# Reading a minibinder interface on a DUF2249 protein

Target, a bacterial DUF2249 domain-containing protein: MKNDARAGKESPIACDMGAIAPGLRGRHVATGGEVFRAVSEIRELPDGYLFRLPAEPDTLLKTAEFISLERLCCPFLGFTLAAEPEGGPVWLRLTGREGVKEFIREEVGGLLGVAIDWEVAR

Starting binder, 91 residues: NLRINYSKLSLWPRGRIEKQYYFVVYILEKIEERGLQPADVILKEVAEFLKKFFERILRGEEVDLREIKEAAEKVDEFKNLYRTLEKIARN

Predicted complex (target, then binder):
């Protein structure tokens, strides 16, 4: 039967670790943890979140490594990595369609005790 | 015994279970590569417990509420231990 077009047009909003080579999966989770534990500021966007990262040489390389694998397991995410001039901030922007913001909150909040205060009660 | 009414661990999607499993395995591999240090002993024990627990879940084994509560405590313990050790190593 050829009728699975609805499932095939948009990826479900769920991580598919099977899209990453088995030997890279643990390292990828560790890299993501390192990136998000270094976040110093979070800004909410209409369609996602913007994360401020350290203005250090390793930041761009580490974050690009994260993106290179994360886009395989989470194809529903849009990524922008930006470095402002004059030693300014580095930003990682994660975006997507409806439902992706909640995914980002749960995913980042579940990494290695990364605690991002999305609520006032903290 | 009863219906599991609420436990954060029991509500995790399979993909999140898999991510935690892969990370726990990765940490155990790093400890073995470096050689066990005194500071790693408790982290290794907690990681080994979680590895076995996640393997049971990923195999589709049933677990009761007592086991889920214990595993949730170990997840919290793992996160605290790892963050503390990572912070010390960075500073």
């Amino acid at each position: 039967m050829k009728n699975d077009a609805r499932a095939g047009k948009e990826s479900p909003i769920a991580c598919d670790m099977g899209a990453i080579a088995p030997g890279l999966r643990g390292r990828h989770v560790a890299t993501g943890g390192e990136v998000f534990r270094a976040v110093s500021e979070i800004r909410e966007l209409p369609d996602g979140y913007l994360f401020r990262l350290p203005a250090e040489p390793d930041t761009l390389l580490k974050t690009a490594e994260f993106i290179s694998l994360e886009r395989l397991c989470c194809p529903f995410l849009g990524f922008t990595l930006a470095a402002e001039p004059e030693g300014g901030p580095v930003w990682l922007r994660l975006t997507g369609r409806e439902g992706v913001k909640e995914f980002i909150r749960e995913e980042v909040g579940g990494l290695l005790g990364v605690a991002i205060d999305w609520e006032v009660a903290r | 015994n009863l219906r599991i009414n609420y436990s954060k661990l029991s509500l995790w999607p399979r993909g999140r279970i898999e991510k935690q499993y892969y990370f726990v395995v990765y940490i155990l591999e790093k400890i073995e590569e470096r050689g066990l240090q005194p500071a790693d002993v408790i982290l290794k024990e907690v990681a080994e417990f979680l590895k076995k627990f996640f393997e049971r879940i990923l195999r589709g084994e049933e677990v009761d509420l007592r086991e889920i509560k214990e595993a949730a405590e170990k997840v919290d313990e793992f996160k605290n231990l790892y963050r503390t050790l990572e912070k010390i190593a960075r500073n």

The site on the target combined helical residues, including M17, R25, G26, R27, V29, A30, F103, E106 and E107, with loops around P12 to C15 and G113 to A115. The starting binder faced it mainly with helix 1, with further contacts from helix 4 and the loop before it.

Computation, not measurement, supplied every structure and every verdict on binding. Each variant was made from the best design so far, called the parent, and compared with it. All mutations were in the binder.

## 1. E18R/Y26R/E86M

This variant scored far below the starting design and had no reliable pose. In helix 1, Y26 had lain against target G26, R27 and A30, while E18 only grazed target M17. In helix 4, E86 had formed a salt bridge with target R37. Methionine cannot keep that bridge, and arginine at 26 might be repelled by target R27, but the causes could not be separated.

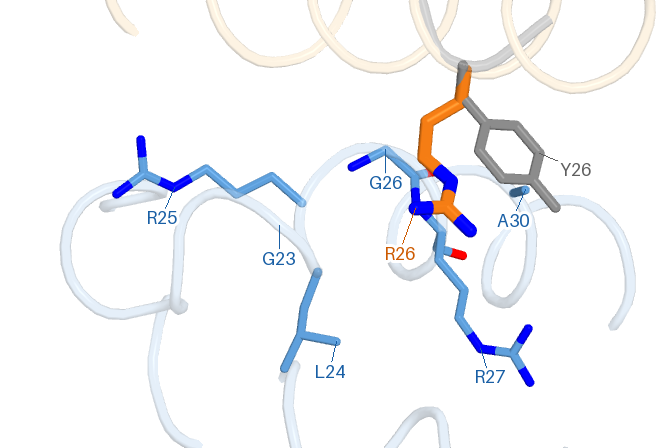
Y26R laid onto the parent's pose near target G26, R27 and A30, with the old side chain gray, the new one orange and target residues blue. Only one of the repeated predictions is pictured each time, with dashes for its possible hydrogen bonds; the description keeps to bonds found in a majority of the models.

## 2. Y22H/Y26E/R83E

These mutations gave a far poorer predicted binder, which could not be placed with confidence. Y22 had rested on target M17 and R25 and hydrogen-bonded to the latter; R83 in helix 4 had hardly reached the target. Glutamate at 26 might seem a good partner for target R27, but both charges had now been tried there without success, suggesting that the ring's broad surface mattered.

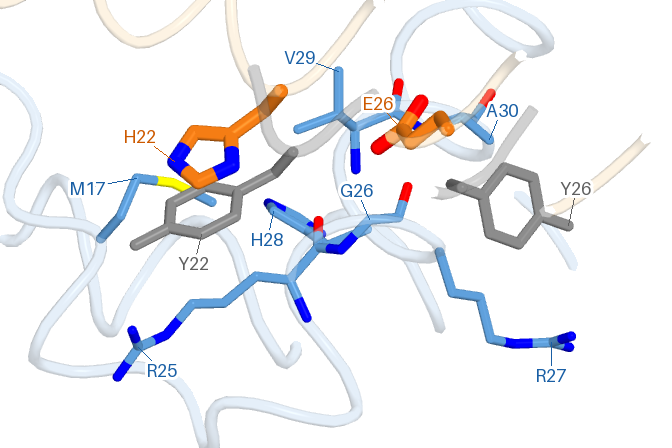
Y22H and Y26E laid onto the parent's pose near target M17, R25, G26, R27 and A30.

## 3. Y22E/F23W/F78V

This combination was expected to hurt binding greatly, and its pose was uncertain. F23 in helix 1 had covered target V29, A30 and L112, whereas loop residue F78 had no steady target contact. Tryptophan may have been too bulky for that patch, and glutamate could hardly replace the Y22 ring against target M17.

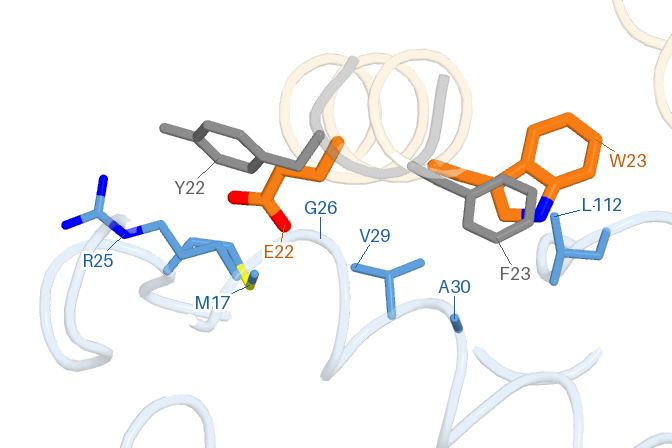
F23W and Y22E laid onto the parent's pose near target M17, R25, V29, A30 and L112.

## 4. W12R/N91Q

This pair gave a far better predicted binder and became the parent. W12 in helix 1 had made no lasting contact. R12 hydrogen-bonded to the backbone of target I13, leaned on target F103 and formed a salt bridge with target E106. Arginine suits such a spot, with a long stem for packing and a charged tip that donates hydrogen bonds. Terminal residue 91 stayed off the target, so R12 was the likely cause, though it was not tested alone.

The pose also shifted. Binder L11 gained target P12 and binder N80 gained target G113, while F23 left target A30, K79 left target G113, and E86 lost its bridge to target R37.

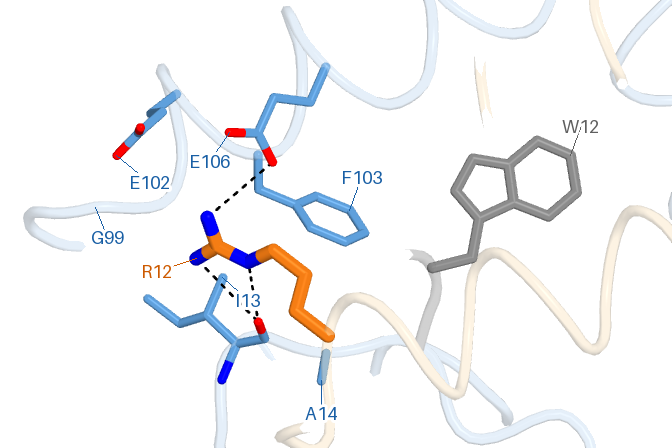
W12R, with the old binder laid onto the new pose, near target I13, F103 and E106.

## 5. K19M/Y22T

The variant scored far below the new parent, with no dependable pose. K19 in helix 1 had run along target C15, M17 and V29 and paired with target E107. Methionine offers a similar greasy length without the charge, and threonine is probably too short to take over the contacts of Y22. Either loss could have been decisive.

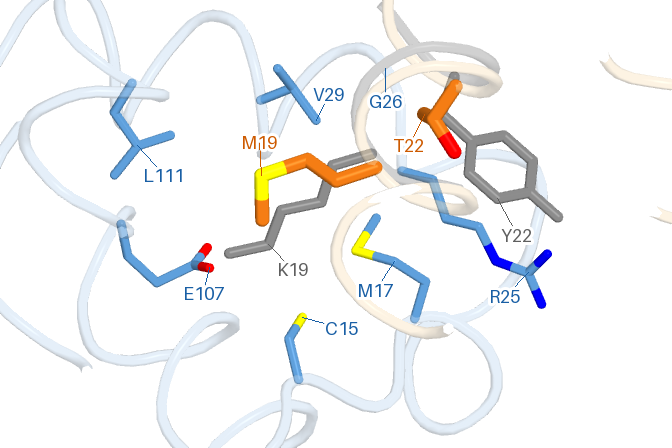
K19M and Y22T near target C15, M17, R25, V29 and E107.

## 6. R16Y/E18S/K19R

This was a poorer predicted binder than the parent. R19 kept the lysine's packing and formed salt bridges with target E70 and E107, and S18 touched target M17 as E18 had. The clear loss was at position 16 in helix 1: arginine had paired with target E107 in the shifted pose, while tyrosine only brushed it. That missing charge pair was the likeliest cost.

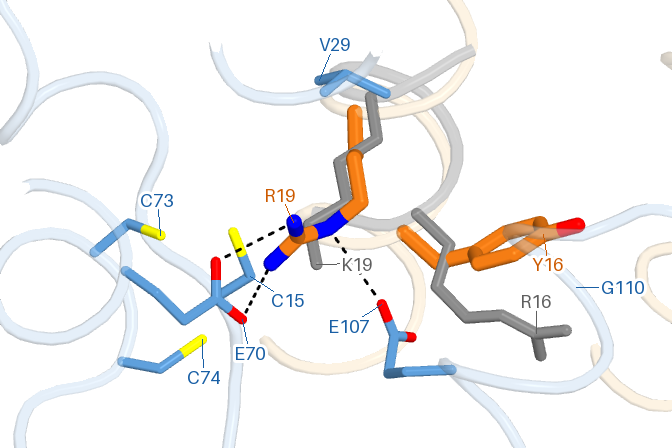
K19R and R16Y near target C15, V29, E70 and E107.

## 7. R12I/R83I

These mutations were expected to hurt greatly and left the binder without a convincing placement. Isoleucine can supply neither the hydrogen bond to target I13 nor the salt bridge to target E106. Since R83 had only skimmed target G113, the loss of R12 was the more plausible explanation.

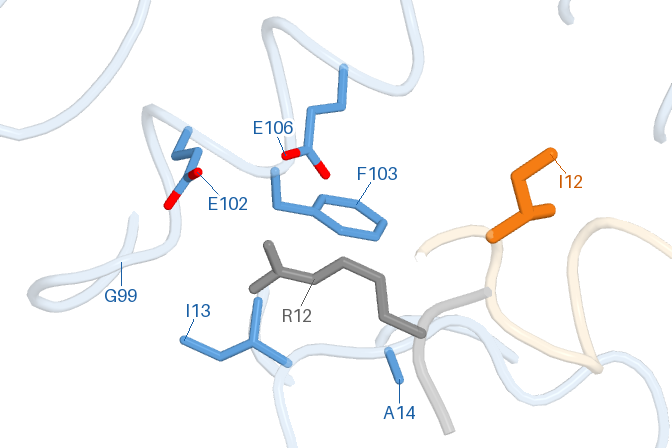
R12I laid onto the parent's pose near target I13, F103 and E106.

## 8. K30Q/A71L/N80G

This variant scored above the parent and replaced it. Positions 30 in helix 1 and 71 in helix 3 had no steady target contact before or after. Loop residue N80 had hydrogen-bonded to the backbone of target L111 and L112 and touched target G113; glycine gave all that up. Meanwhile, binder F23 regained target A30. A more flexible loop or altered internal packing might have seated helix 1 better, but the contacts did not settle this.

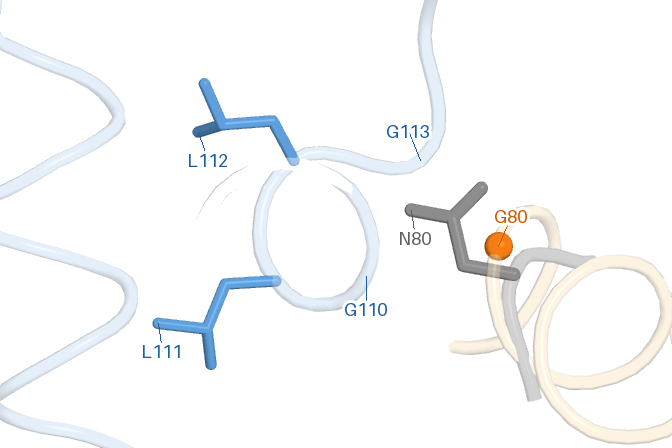
N80G near target L111, L112 and G113.

## 9. K19E/F23H

The pair gave a poorer predicted binder. In this parent, K19 formed salt bridges with target E70 and E107. E19 still touched target C15 and M17, but lost target V29 and put a negative charge beside target E107. The smaller, more polar H23 kept target V29 but lost A30. Both mutations plausibly contributed, and a new contact between binder E18 and target M17 did not make up for them.

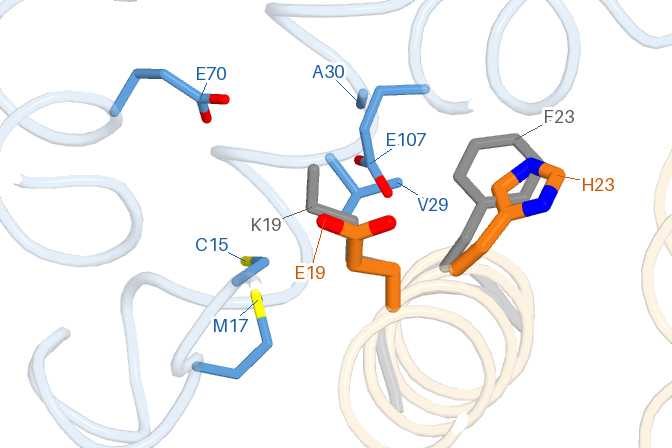
K19E and F23H near target C15, M17, V29, A30, E70 and E107.

## 10. I4L/V25E/L81F

These mutations were expected to help binding, and the variant became the parent. None of the positions, in the N-terminal loop, helix 1 and helix 4 respectively, made steady contact with the target before or after. The only gain was binder K79 settling against target V114. An effect on the binder's own fold was possible, but the contacts offered little explanation.

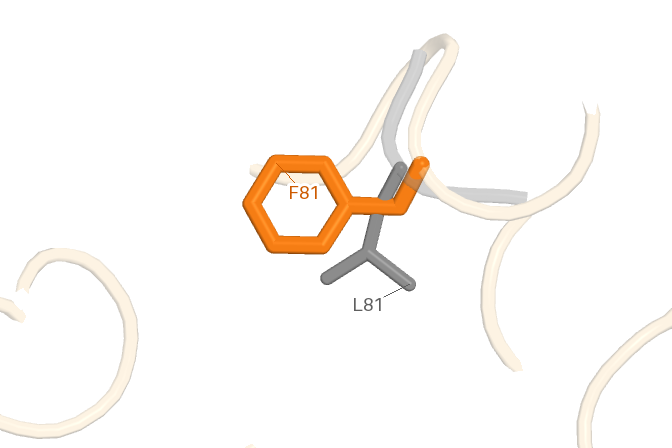
L81F, with no target residue close enough to be drawn.

## 11. L11M/R16H/F23M

This variant scored below the parent. M11 kept target P12 and added A14, while M23 preserved the contacts with target V29 and A30. H16 hydrogen-bonded to target E107 and touched target L111, but the salt bridge was gone, as was the contact of binder K79 with target V114. Histidine is mostly uncharged at neutral pH, so this result, like R16Y, suggested a preference for positive charge at 16.

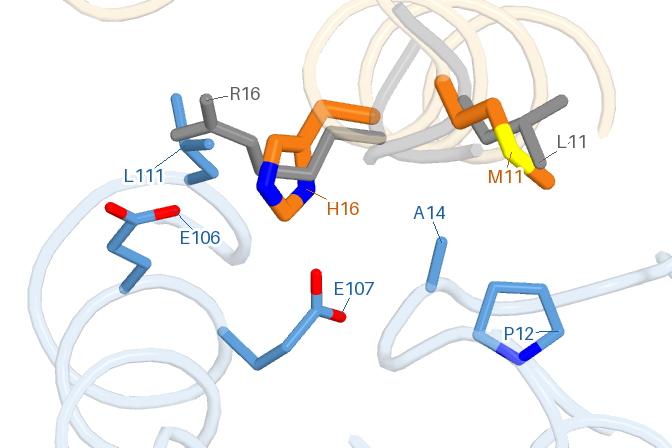
R16H and L11M near target P12, A14, E107 and L111.

## 12. I42E/K79G

Predicted binding was about unchanged, and the parent was kept. Position 42 in helix 2 lay away from the interface. Glycine at 79 removed the loop's contact with target V114, which therefore seemed to contribute little.

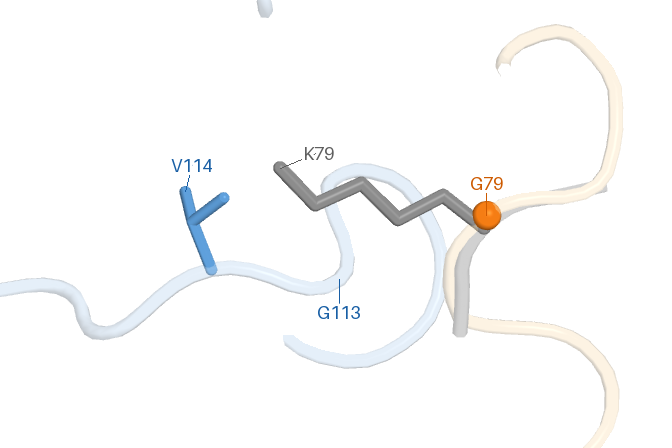
K79G near target G113 and V114.

## 13. I17V/I42E

This variant scored level with the parent, which stayed. Neither position engaged the target before or after. Although residue 17 lay in helix 1, neighbors along a helix point in different directions, and trimming it by a methyl group appeared to be tolerated.

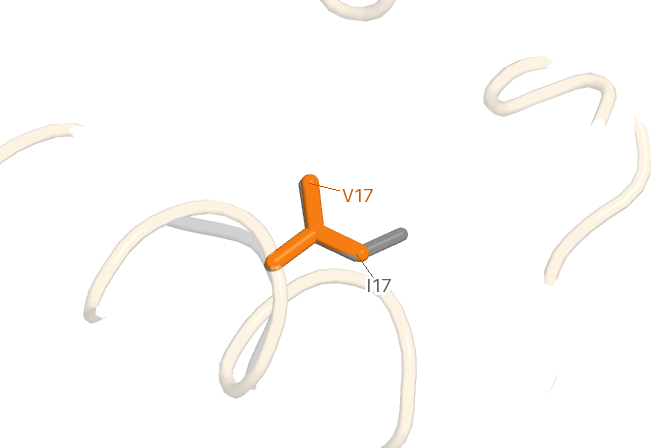
I17V, with no target residue close enough to be drawn.

## 14. I27V/L36G/K79G

These mutations were expected to make little difference and were not carried forward. Position 27 in helix 1 and loop position 36 had no steady target contacts. The contact with target V114 again disappeared without evident cost, supporting the view that K79 was dispensable.

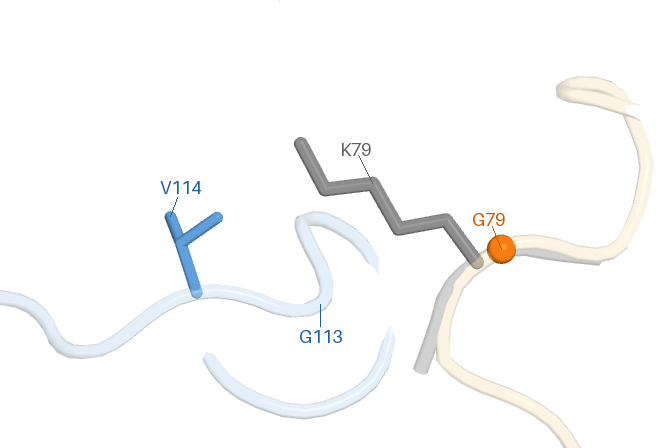
K79G beside target G113 and V114.

## 15. I27V/F54Y/R66S

The result was a comparable predicted binder, so the parent remained. The mutations lay in helices 1, 2 and 3, all off the interface. Binder K79 slipped from target V114 without itself being mutated, another sign of a marginal contact.

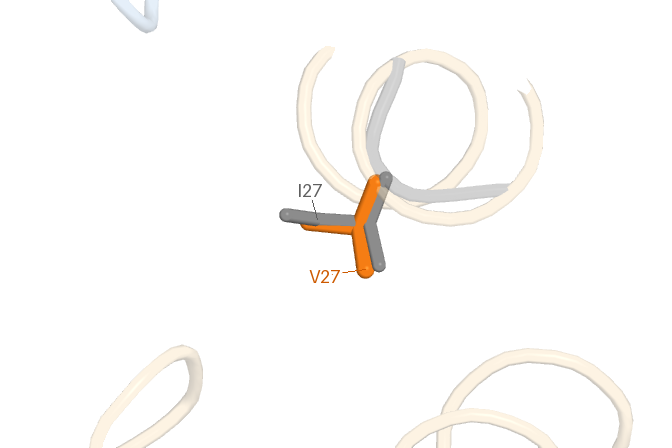
I27V, with no target residue near enough to be drawn.

## 16. L11T/K19T

This variant scored far below the parent. T11 traded target P12 for A14. T19 kept only target V29, losing C15, M17 and the salt bridge with E107. A short, branched side chain cannot cross that hydrophobic surface and deliver a charge beyond it, so position 19 probably accounted for much of the drop.

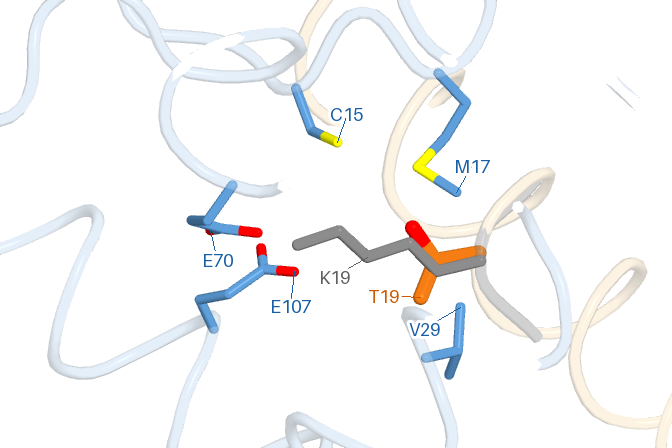
K19T near target C15, M17, V29, E70 and E107.

## 17. L11Y/F23Y/G80F

These larger side chains gave a poorer predicted binder. Y11 made only glancing contact with target P12 and A14, where leucine had sat against P12. Y23 kept target V29 and A30 but brought a hydroxyl to a nonpolar patch. F80 reached target L112 and G113, and binder R83 gained a hydrogen bond to the backbone of target G113, while K79 lost target V114. Added contacts near this target loop did not offset whatever was lost.

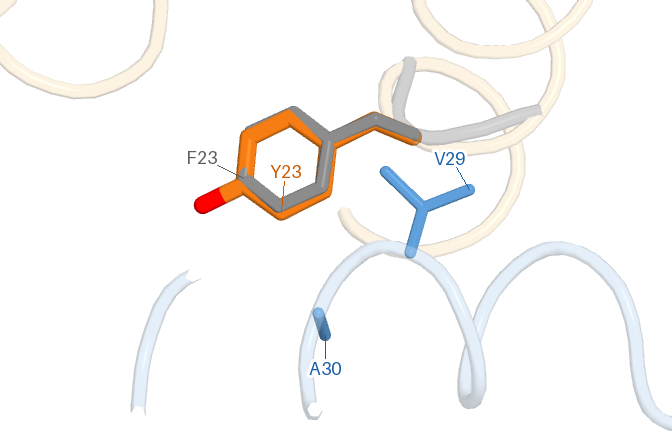
F23Y near target V29 and A30.

## 18. R12A/K19A/Y26L

This set was expected to hurt severely, and no trustworthy pose emerged. The alanines removed the charges that had paired with target E106 and E107, along with most of the packing surface at 12 and 19. Leucine replaced the flat ring over target G26, R27 and A30. With so much removed together, no single position could be blamed.

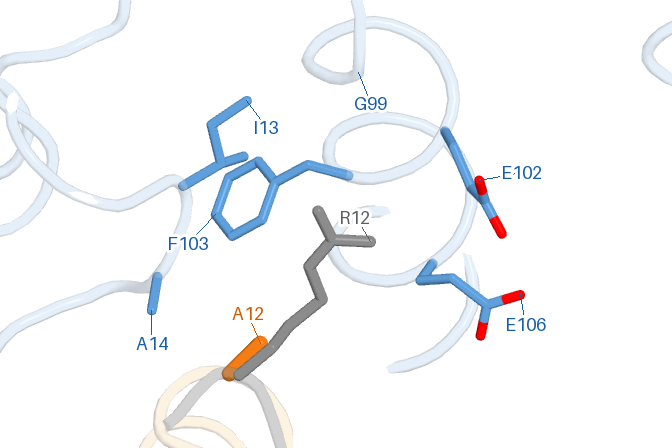
R12A laid onto the parent's pose near target I13, F103 and E106.

## 19. R12W/Y22E

This was a far poorer predicted binder, with an unresolved pose. Restoring tryptophan removed the side chain that had engaged target I13, F103 and E106, and glutamate removed the ring on target M17 and R25. The starting design had held a pose with W12, so Y22E probably added to the damage, even though its charge might have been expected to suit target R25.

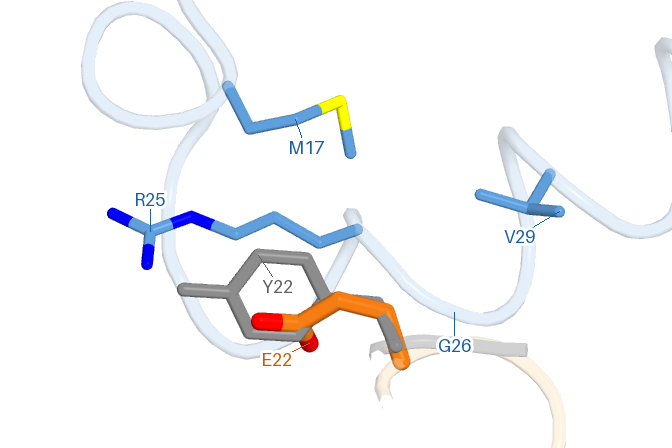
Y22E laid onto the parent's pose near target M17, R25, G26 and V29.

## The best design and what the target wants

Variant 10 was the best overall: NLRLNYSKLSLRPRGRIEKQYYFVEYILEQIEERGLQPADVILKEVAEFLKKFFERILRGEEVDLREIKELAEKVDEFKGFYRTLEKIARQ

It carried I4L/W12R/V25E/K30Q/A71L/N80G/L81F/N91Q, scored far above the starting design and had a confidently predicted interface.

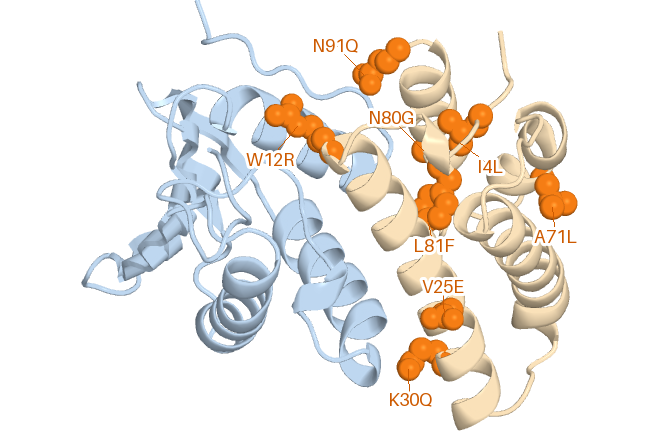
The final complex, with the target pale blue, the binder pale orange and side chains that differ from the start as orange spheres.

The predictions favored an interface carried by helix 1, with long, positive side chains at one end. These were arginine at 12 for target I13, F103 and E106, arginine at 16 for target E107, and lysine at 19 to cross target C15, M17 and V29 and reach E107. Arginine at 19 made similar contacts, but appeared only in a variant that scored lower. Beside this group, binder L11 covered target P12.

Farther along, the predictions favored aromatic rings: Y22 on target M17 and R25, F23 on target V29 and A30, and Y26 over target G26, R27 and A30, where the glycine leaves room for a flat side chain. Mutations always came in groups, so these preferences were inferences.

The changes to avoid were neutral or short side chains at 12, 16 and 19, negative charge near target E107, and replacement of the rings, even with acids facing the target's arginines. Contacts from binder positions 79 and 80 appeared optional, and mutations off the interface were often tolerated and sometimes expected to help.